User: Here are a target, a zinc finger CGNR domain-containing protein, and a 64-residue minibinder.

Target: MIEPQVIEEFLNTVDERQFRRHGENHVATEHLSSPQALAGWLAAHHLASGDRELTAADLTATTTLRTALRQSLLGDRDGGAATALADYPLRLVPDPDGGLRVAACTGRPWLDAIVAAVAAGAARDDWKRIKLCAAPDCRWAFHDTSRSGRGRWCSMEVCGNRHKTRTYRERHQQA

Starting binder: RISREEAERVLRRILRELEAEFGPSKALKNAIEYLHNVFYHRYDFYDPEDFYRSLKRKLLRILQ

The predicted pose of the binder on its target:
């Protein structure tokens, strides 16, 4: 089973952050920009691609799953994430030692591993703490370590404070 | 935090060392290229030795 950190890092292979911060100018960026970039990410996270040359279809399948998971984490108001995730049926797989595991059947081993880990994590308290930052110009995936489990921001010091400042300005402009 | 040039030198050093010990690896090269491209968006290291140790250990697992 892959680590929860790897799922968080998968969700962050797209960087939607578009805000200026002290000394930095963030521009929204797709880091899975080619099949070779995907191969590099898979290798860096020890996900099996075999000796197989990755294709544009493999890349599209991978970014499609990422998009559906990110939409699910934001709340699936129009059913788009549910529709996209319907392509990922799960099955029980017994093993010789009497155990059972949940597996996916995508035909792509790295996607099967990701989907299985997401499914396992959905049933566990640790996985309910994977969130996207509530700031619409951020959406960085993070692990919510707050006591309440109701953290909204990837960083309170950055995105939480930006939200407070924006809310204050909006009230003063309406006056 | 370490500069782009420092990060690149560290990643190239890791590549040279691991290829010298284990032979060339396409997976290792692809991983290093990915990490180099995303480093400044994703990582805050302030000590090049911490970066070296952390990433070399991670990248070694590709060869095992």

How does the binder sit?

Reply: Mostly on its second helix. Binder Y34 nestles among target H31, A37, G40 and W41, with binder N30 and A31 against the nearby target alanines. Binder K26 and R42 form salt bridges with target E53 and E9 respectively, while the third helix reaches target A44 and H46. The structures are all computed, and each change in binding reflects how a prediction model rates that variant's interface, with nothing measured.

User: What does A27R do, in the binder's second helix?

Reply: The candidate ranks far lower than the starting design. Alanine only grazes target A43, and with arginine the model finds no convincing placement for the binder. The long, charged side chain may be hard to accommodate in this sequence.

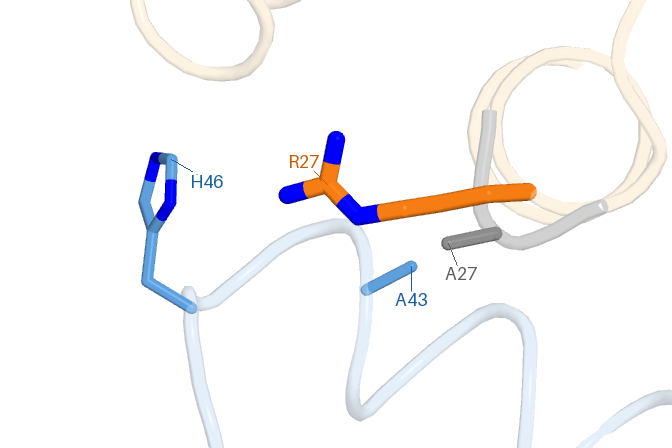
A27R near target A43 and H46, with the old side chain gray, the new one orange and target residues blue. Each close-up shows one of several predicted models, with close polar atoms joined by dashes; the discussion ignores those that don't recur across predictions.

User: And Y34W, in the middle of that helix?

Reply: It ranks lower. Tryptophan keeps tyrosine's contacts with target H31, A37, G40 and W41 and adds T13 and L32, while binder Y40 meets target E24. Touching more does not guarantee a better fit, and the larger ring may sit awkwardly here.

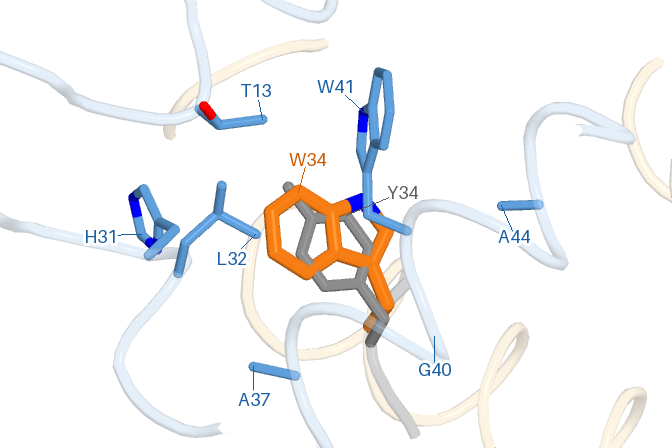
Y34W among target T13, H31, L32, A37, G40 and W41.

User: How about V38I, a turn further along?

Reply: V38I also ranks lower. Either side chain rests against target H31. Binder R1, R4 and H41 pick up contacts, but binder N30 leaves target A39, and binder R42 loses its hydrogen bond to the target's N12 backbone. The extra bulk may nudge the helix out of position.

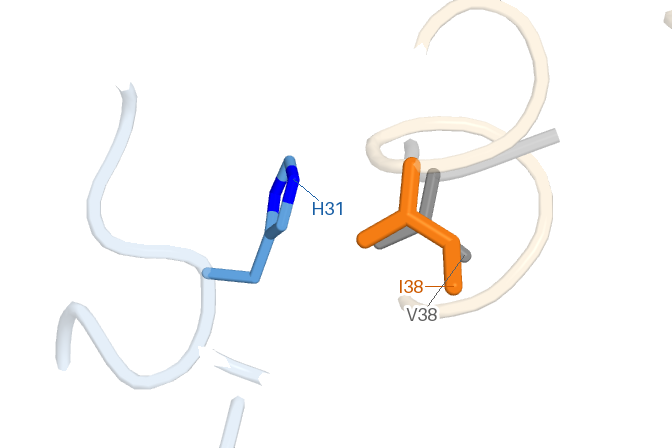
V38I beside target H31.

User: What happens with K26E, near the start of the second helix?

Reply: The ranking falls a long way. Lysine forms a salt bridge with target E53, and with glutamate no reliable complex emerges. Replacing an attraction with two facing negative charges is the likely cause.

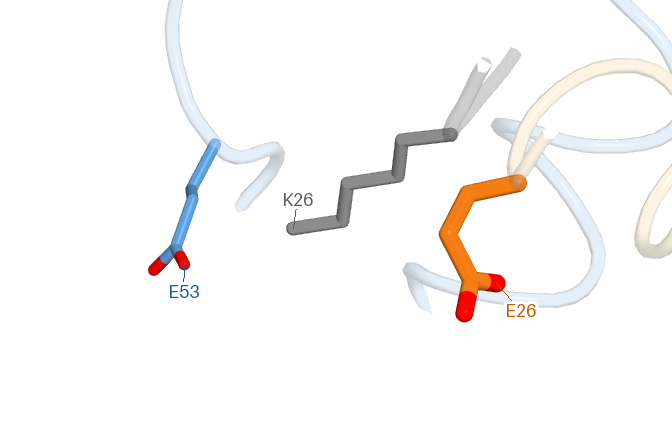
K26E with target E53.

User: And E33I, in the same helix?

Reply: This candidate ranks far higher and becomes the parent sequence. Glutamate hydrogen-bonds to target Q36, whereas isoleucine makes no lasting contact with the target, so the contacts don't explain the gain. Removing a negative charge might help, but that is conjecture.

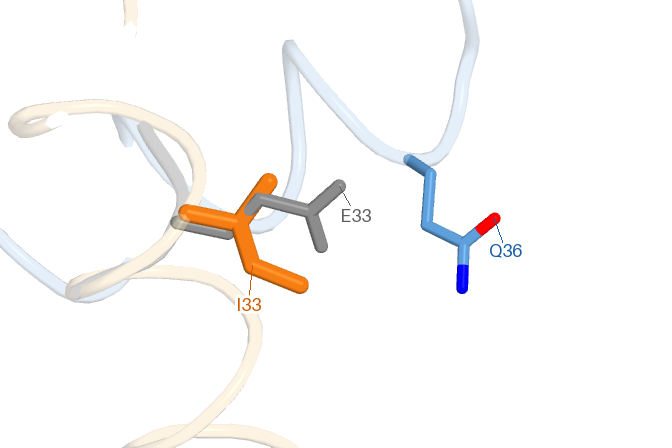
E33I near target Q36.

User: What about Y34F and R42Y together, both in the second helix?

Reply: The pair ranks far lower than the parent sequence, with no dependable binding arrangement. Phenylalanine removes the hydroxyl from the ring lying against target G40 and W41. Tyrosine removes the charge of binder R42, which pairs with target E9 while lying against W140. Either mutation could be responsible.

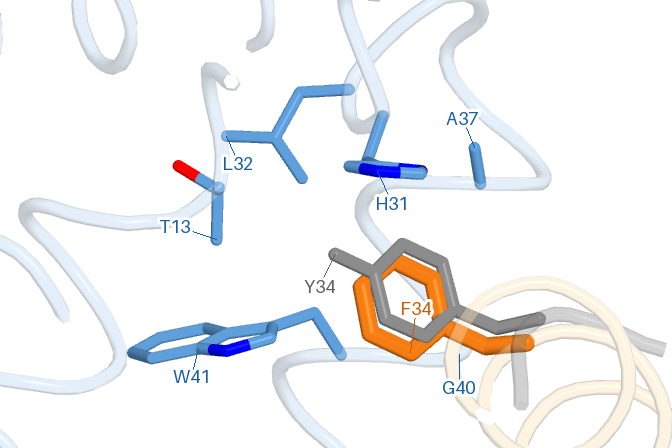
Y34F among target T13, H31, L32, A37, G40 and W41.

User: Over in the third helix, what does I62V do?

Reply: The ranking hardly moves, and I62 stays. Like isoleucine in the parent sequence, valine touches target A44 and makes a backbone hydrogen bond with target H46. Binder R1 gains a salt bridge to target E24 without evident benefit. Isoleucine's extra carbon seems dispensable.

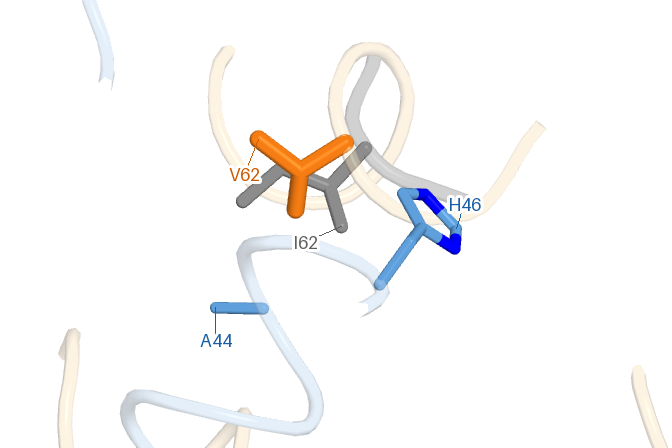
I62V beside target A44 and H46.

User: And N30D, back in the second helix?

Reply: It ranks about level, so the parent sequence stands. Aspartate, similar in shape to asparagine, stays against target A39 and hydrogen-bonds to target Q36. Binder Y46 also bonds to the target's H22 backbone, yet these additions bring no clear advantage.

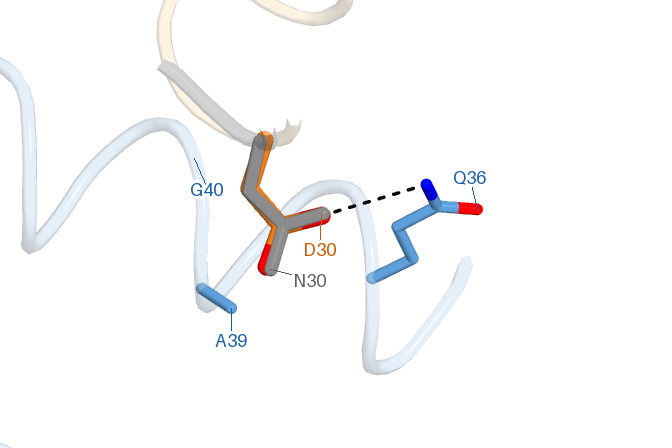
N30D with target Q36, A39 and G40.

User: What if the mutation is N30V?

Reply: Then the candidate ranks far lower. Asparagine lies against target A39, but with valine the model cannot settle on a complex. Valine branches right beside the backbone, which may crowd this contact or weaken the helix.

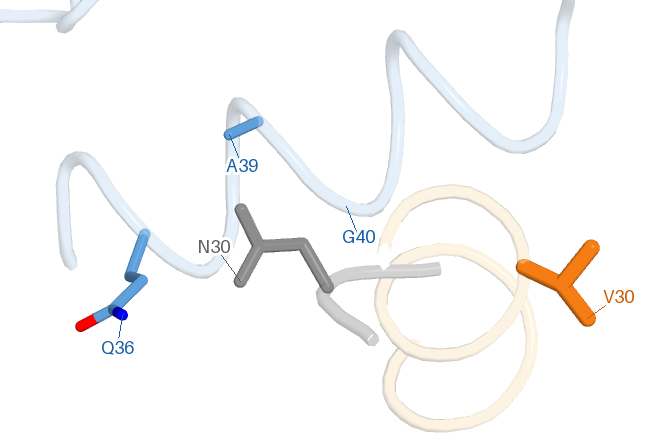
N30V laid onto the earlier design's pose, near target Q36, A39 and G40.

User: How do N30K and Y34Q fare together?

Reply: They rank far lower, and the binder has no trustworthy placement. Lysine brings a positive charge beside target A39, and glutamine removes the ring that packs against target H31, A37, G40 and W41. Losing that ring is a plausible cause, though the effects can't be separated.

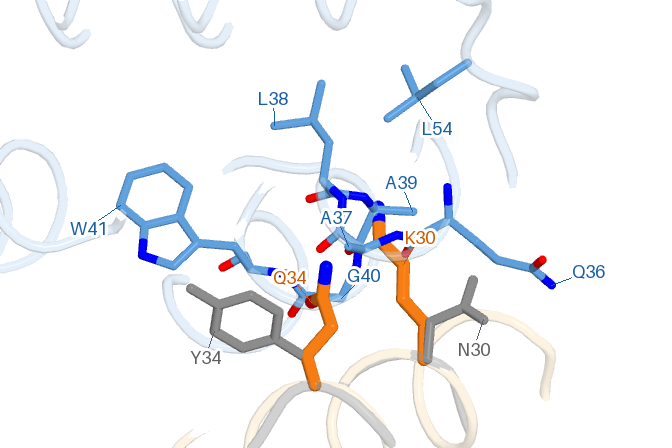
Y34Q and N30K laid onto the earlier design's pose, near target Q36, A37, A39, G40 and W41.

User: What about I62L, near the binder's C-terminus?

Reply: There is no real change in rank, and it isn't kept. Leucine preserves the contacts with target A44 and H46 and also reaches H45. Elsewhere, binder Y34 touches target L32 and binder K58 pairs with target E9. Position 62 appears tolerant of different aliphatic shapes.

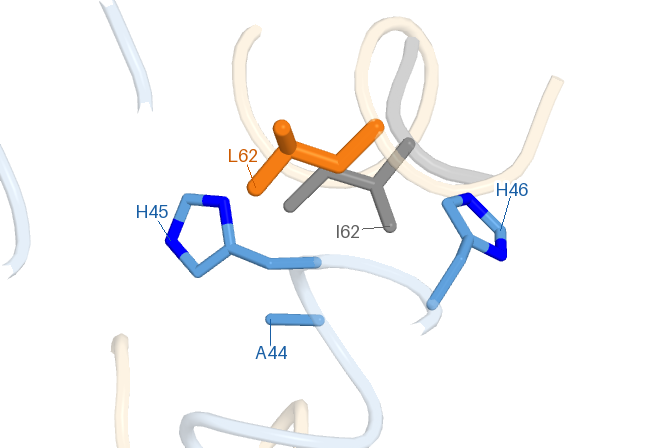
I62L beside target A44, H45 and H46.

User: And N30V with H41Q, late in the second helix?

Reply: This combination ranks far lower, with no credible complex predicted. The binder's contacts from N30 to target A39 and from H41 to target H31 are both put at risk. Since N30V alone does similar damage, this says little about glutamine at 41.

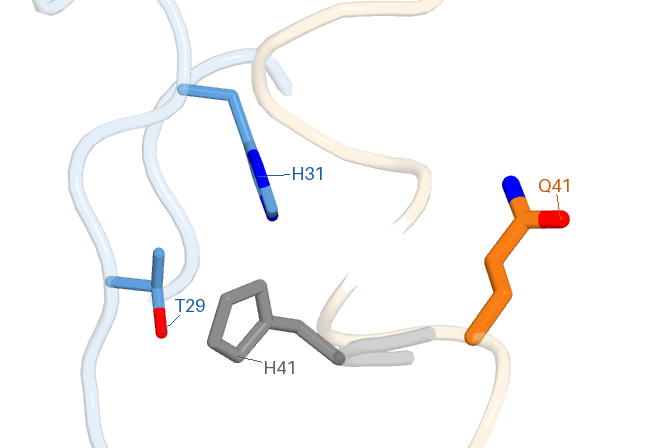
H41Q laid onto the earlier design's pose, near target T29 and H31.

User: What does N30Y do?

Reply: It ranks higher, and the parent sequence now carries E33I and N30Y. Tyrosine packs against target Q36 as well as A39, probably covering that helix surface better than asparagine does. Binder D44 also gains a salt bridge with target R21, while binder A31 loses touch with target A43.

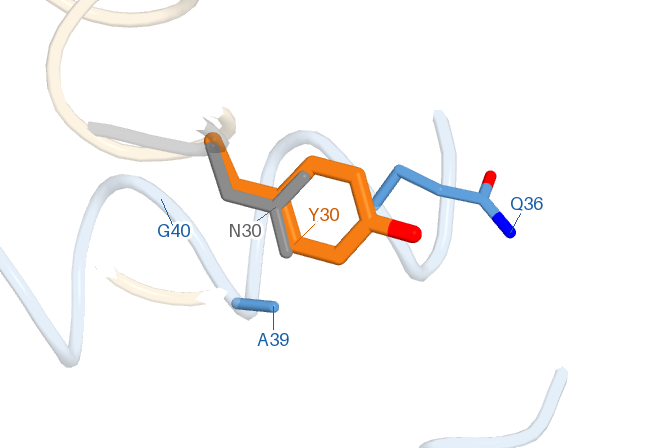
N30Y with target Q36, A39 and G40.

User: How about E21R, in the first helix?

Reply: That ranks far lower. Binder E21 has no persistent contact with the target, yet arginine leaves the complex uncertain. The contacts offer no explanation, though reversing the charge might disturb the binder's own fold.

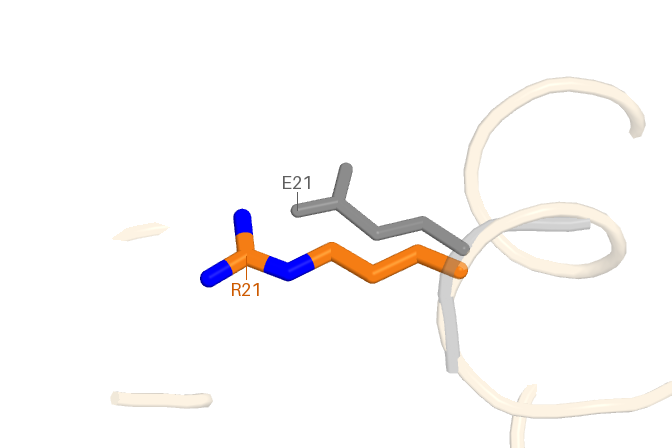
E21R laid onto the earlier design's pose, with no target residue close enough to draw.

User: What about A27R together with D44S, in the loop after the second helix?

Reply: Together they rank higher, and both join the parent sequence. Arginine packs against target A43, which alanine only brushes. Serine trades aspartate's salt bridge with target R21 for a hydrogen bond to target E24, and binder N37 loses its hydrogen bond to target H31. A27R alone ranks far lower in the starting design, so its effect seems to depend on context. E33I and N30Y are also present now, so neither new mutation can take the credit alone.

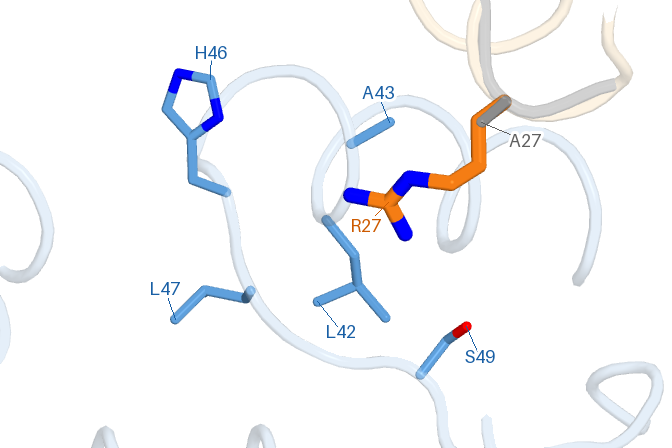
A27R near target L42, A43, H46, L47 and S49.

User: And R42V, at the end of the second helix?

Reply: The candidate ranks far lower and lacks a well-defined binding position. Arginine pairs with target E9 and lies against W140, despite the like charge of target R17 nearby. Valine has neither the reach nor the charge, which probably explains the drop.

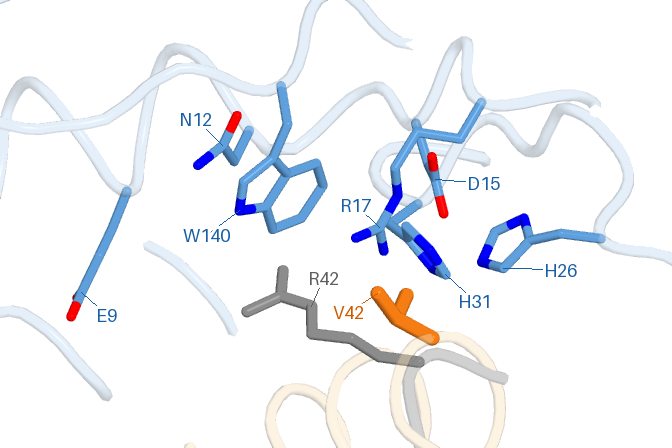
R42V with target E9, N12, D15, R17 and W140.

User: What happens with Y34K and I62T?

Reply: They rank far lower, and the model can't place the binder with any certainty. Lysine puts a charge where tyrosine packs against target G40 and W41, and threonine adds polarity beside target A44. Given the tolerance seen at 62, Y34K is the likelier cause, but neither is tested alone.

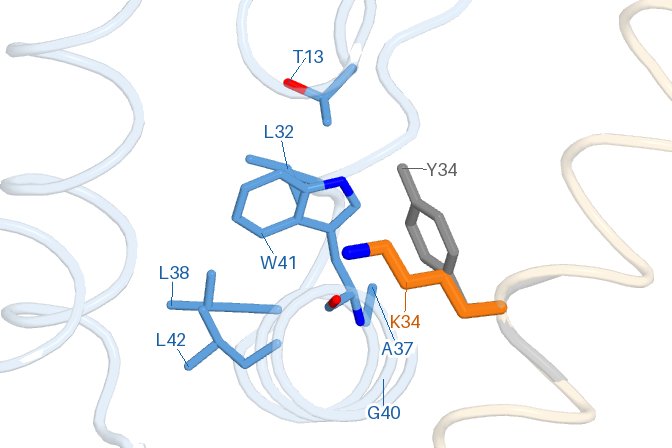
Y34K laid onto the earlier design's pose, near target T13, L32, A37, G40 and W41.

User: And Y30L, in the second helix?

Reply: It ranks roughly even with the parent sequence, which keeps Y30. Leucine holds on to target A39 but not Q36, while binder A31 gains contact with target A43 and A44. An aromatic ring is apparently not essential here.

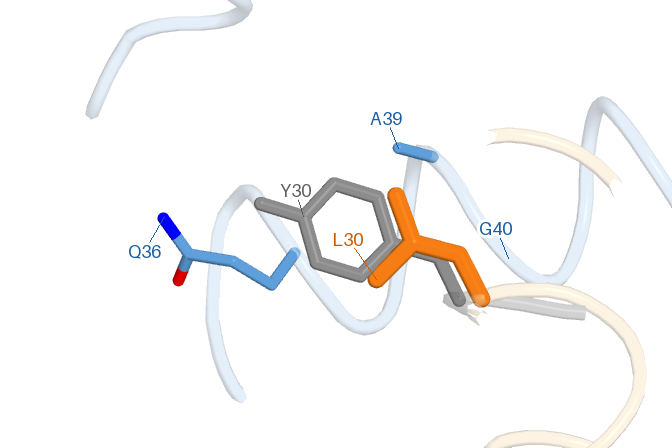
Y30L with target Q36, A39 and G40.

User: Which design comes out best overall?

Reply: The one carrying A27R, N30Y, E33I and D44S. It ranks far higher than the start, and its interface is predicted with confidence.

Final binder: RISREEAERVLRRILRELEAEFGPSKRLKYAIIYLHNVFYHRYSFYDPEDFYRSLKRKLLRILQ

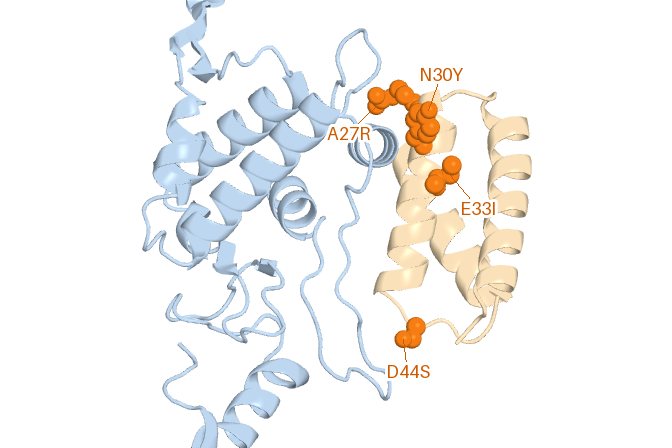
The whole final complex, with the target pale blue, the binder pale orange and the side chains that differ from the start as orange spheres.

User: So what does this target want from a binder?

Reply: The predictions favor a helix lying closely along the target's Q36 to A44 stretch, with a positive side chain near each end: binder K26 for target E53, and binder R42 for target E9 and W140. In the middle, they favor tyrosine at binder 34, against target H31, A37, G40 and W41, and a compact valine at 38. Binder 30 does best with tyrosine or leucine over target A39, and 33 prefers isoleucine to glutamate, for unclear reasons. Binder 62 accepts isoleucine, valine or leucine beside target A44.

In the final model, binder L35 also rests on target A44, binder H41 packs into the target loop around H26 to H31, and binder S44 and Y46 hydrogen-bond to target E24. Arginine at binder 27 is favored only alongside the other retained mutations.

The predictions argue against reversing the binder's charge at 26 or 21, putting valine at 30 or 42, and adding bulk at 34 or 38, even when that bulk brings extra contacts.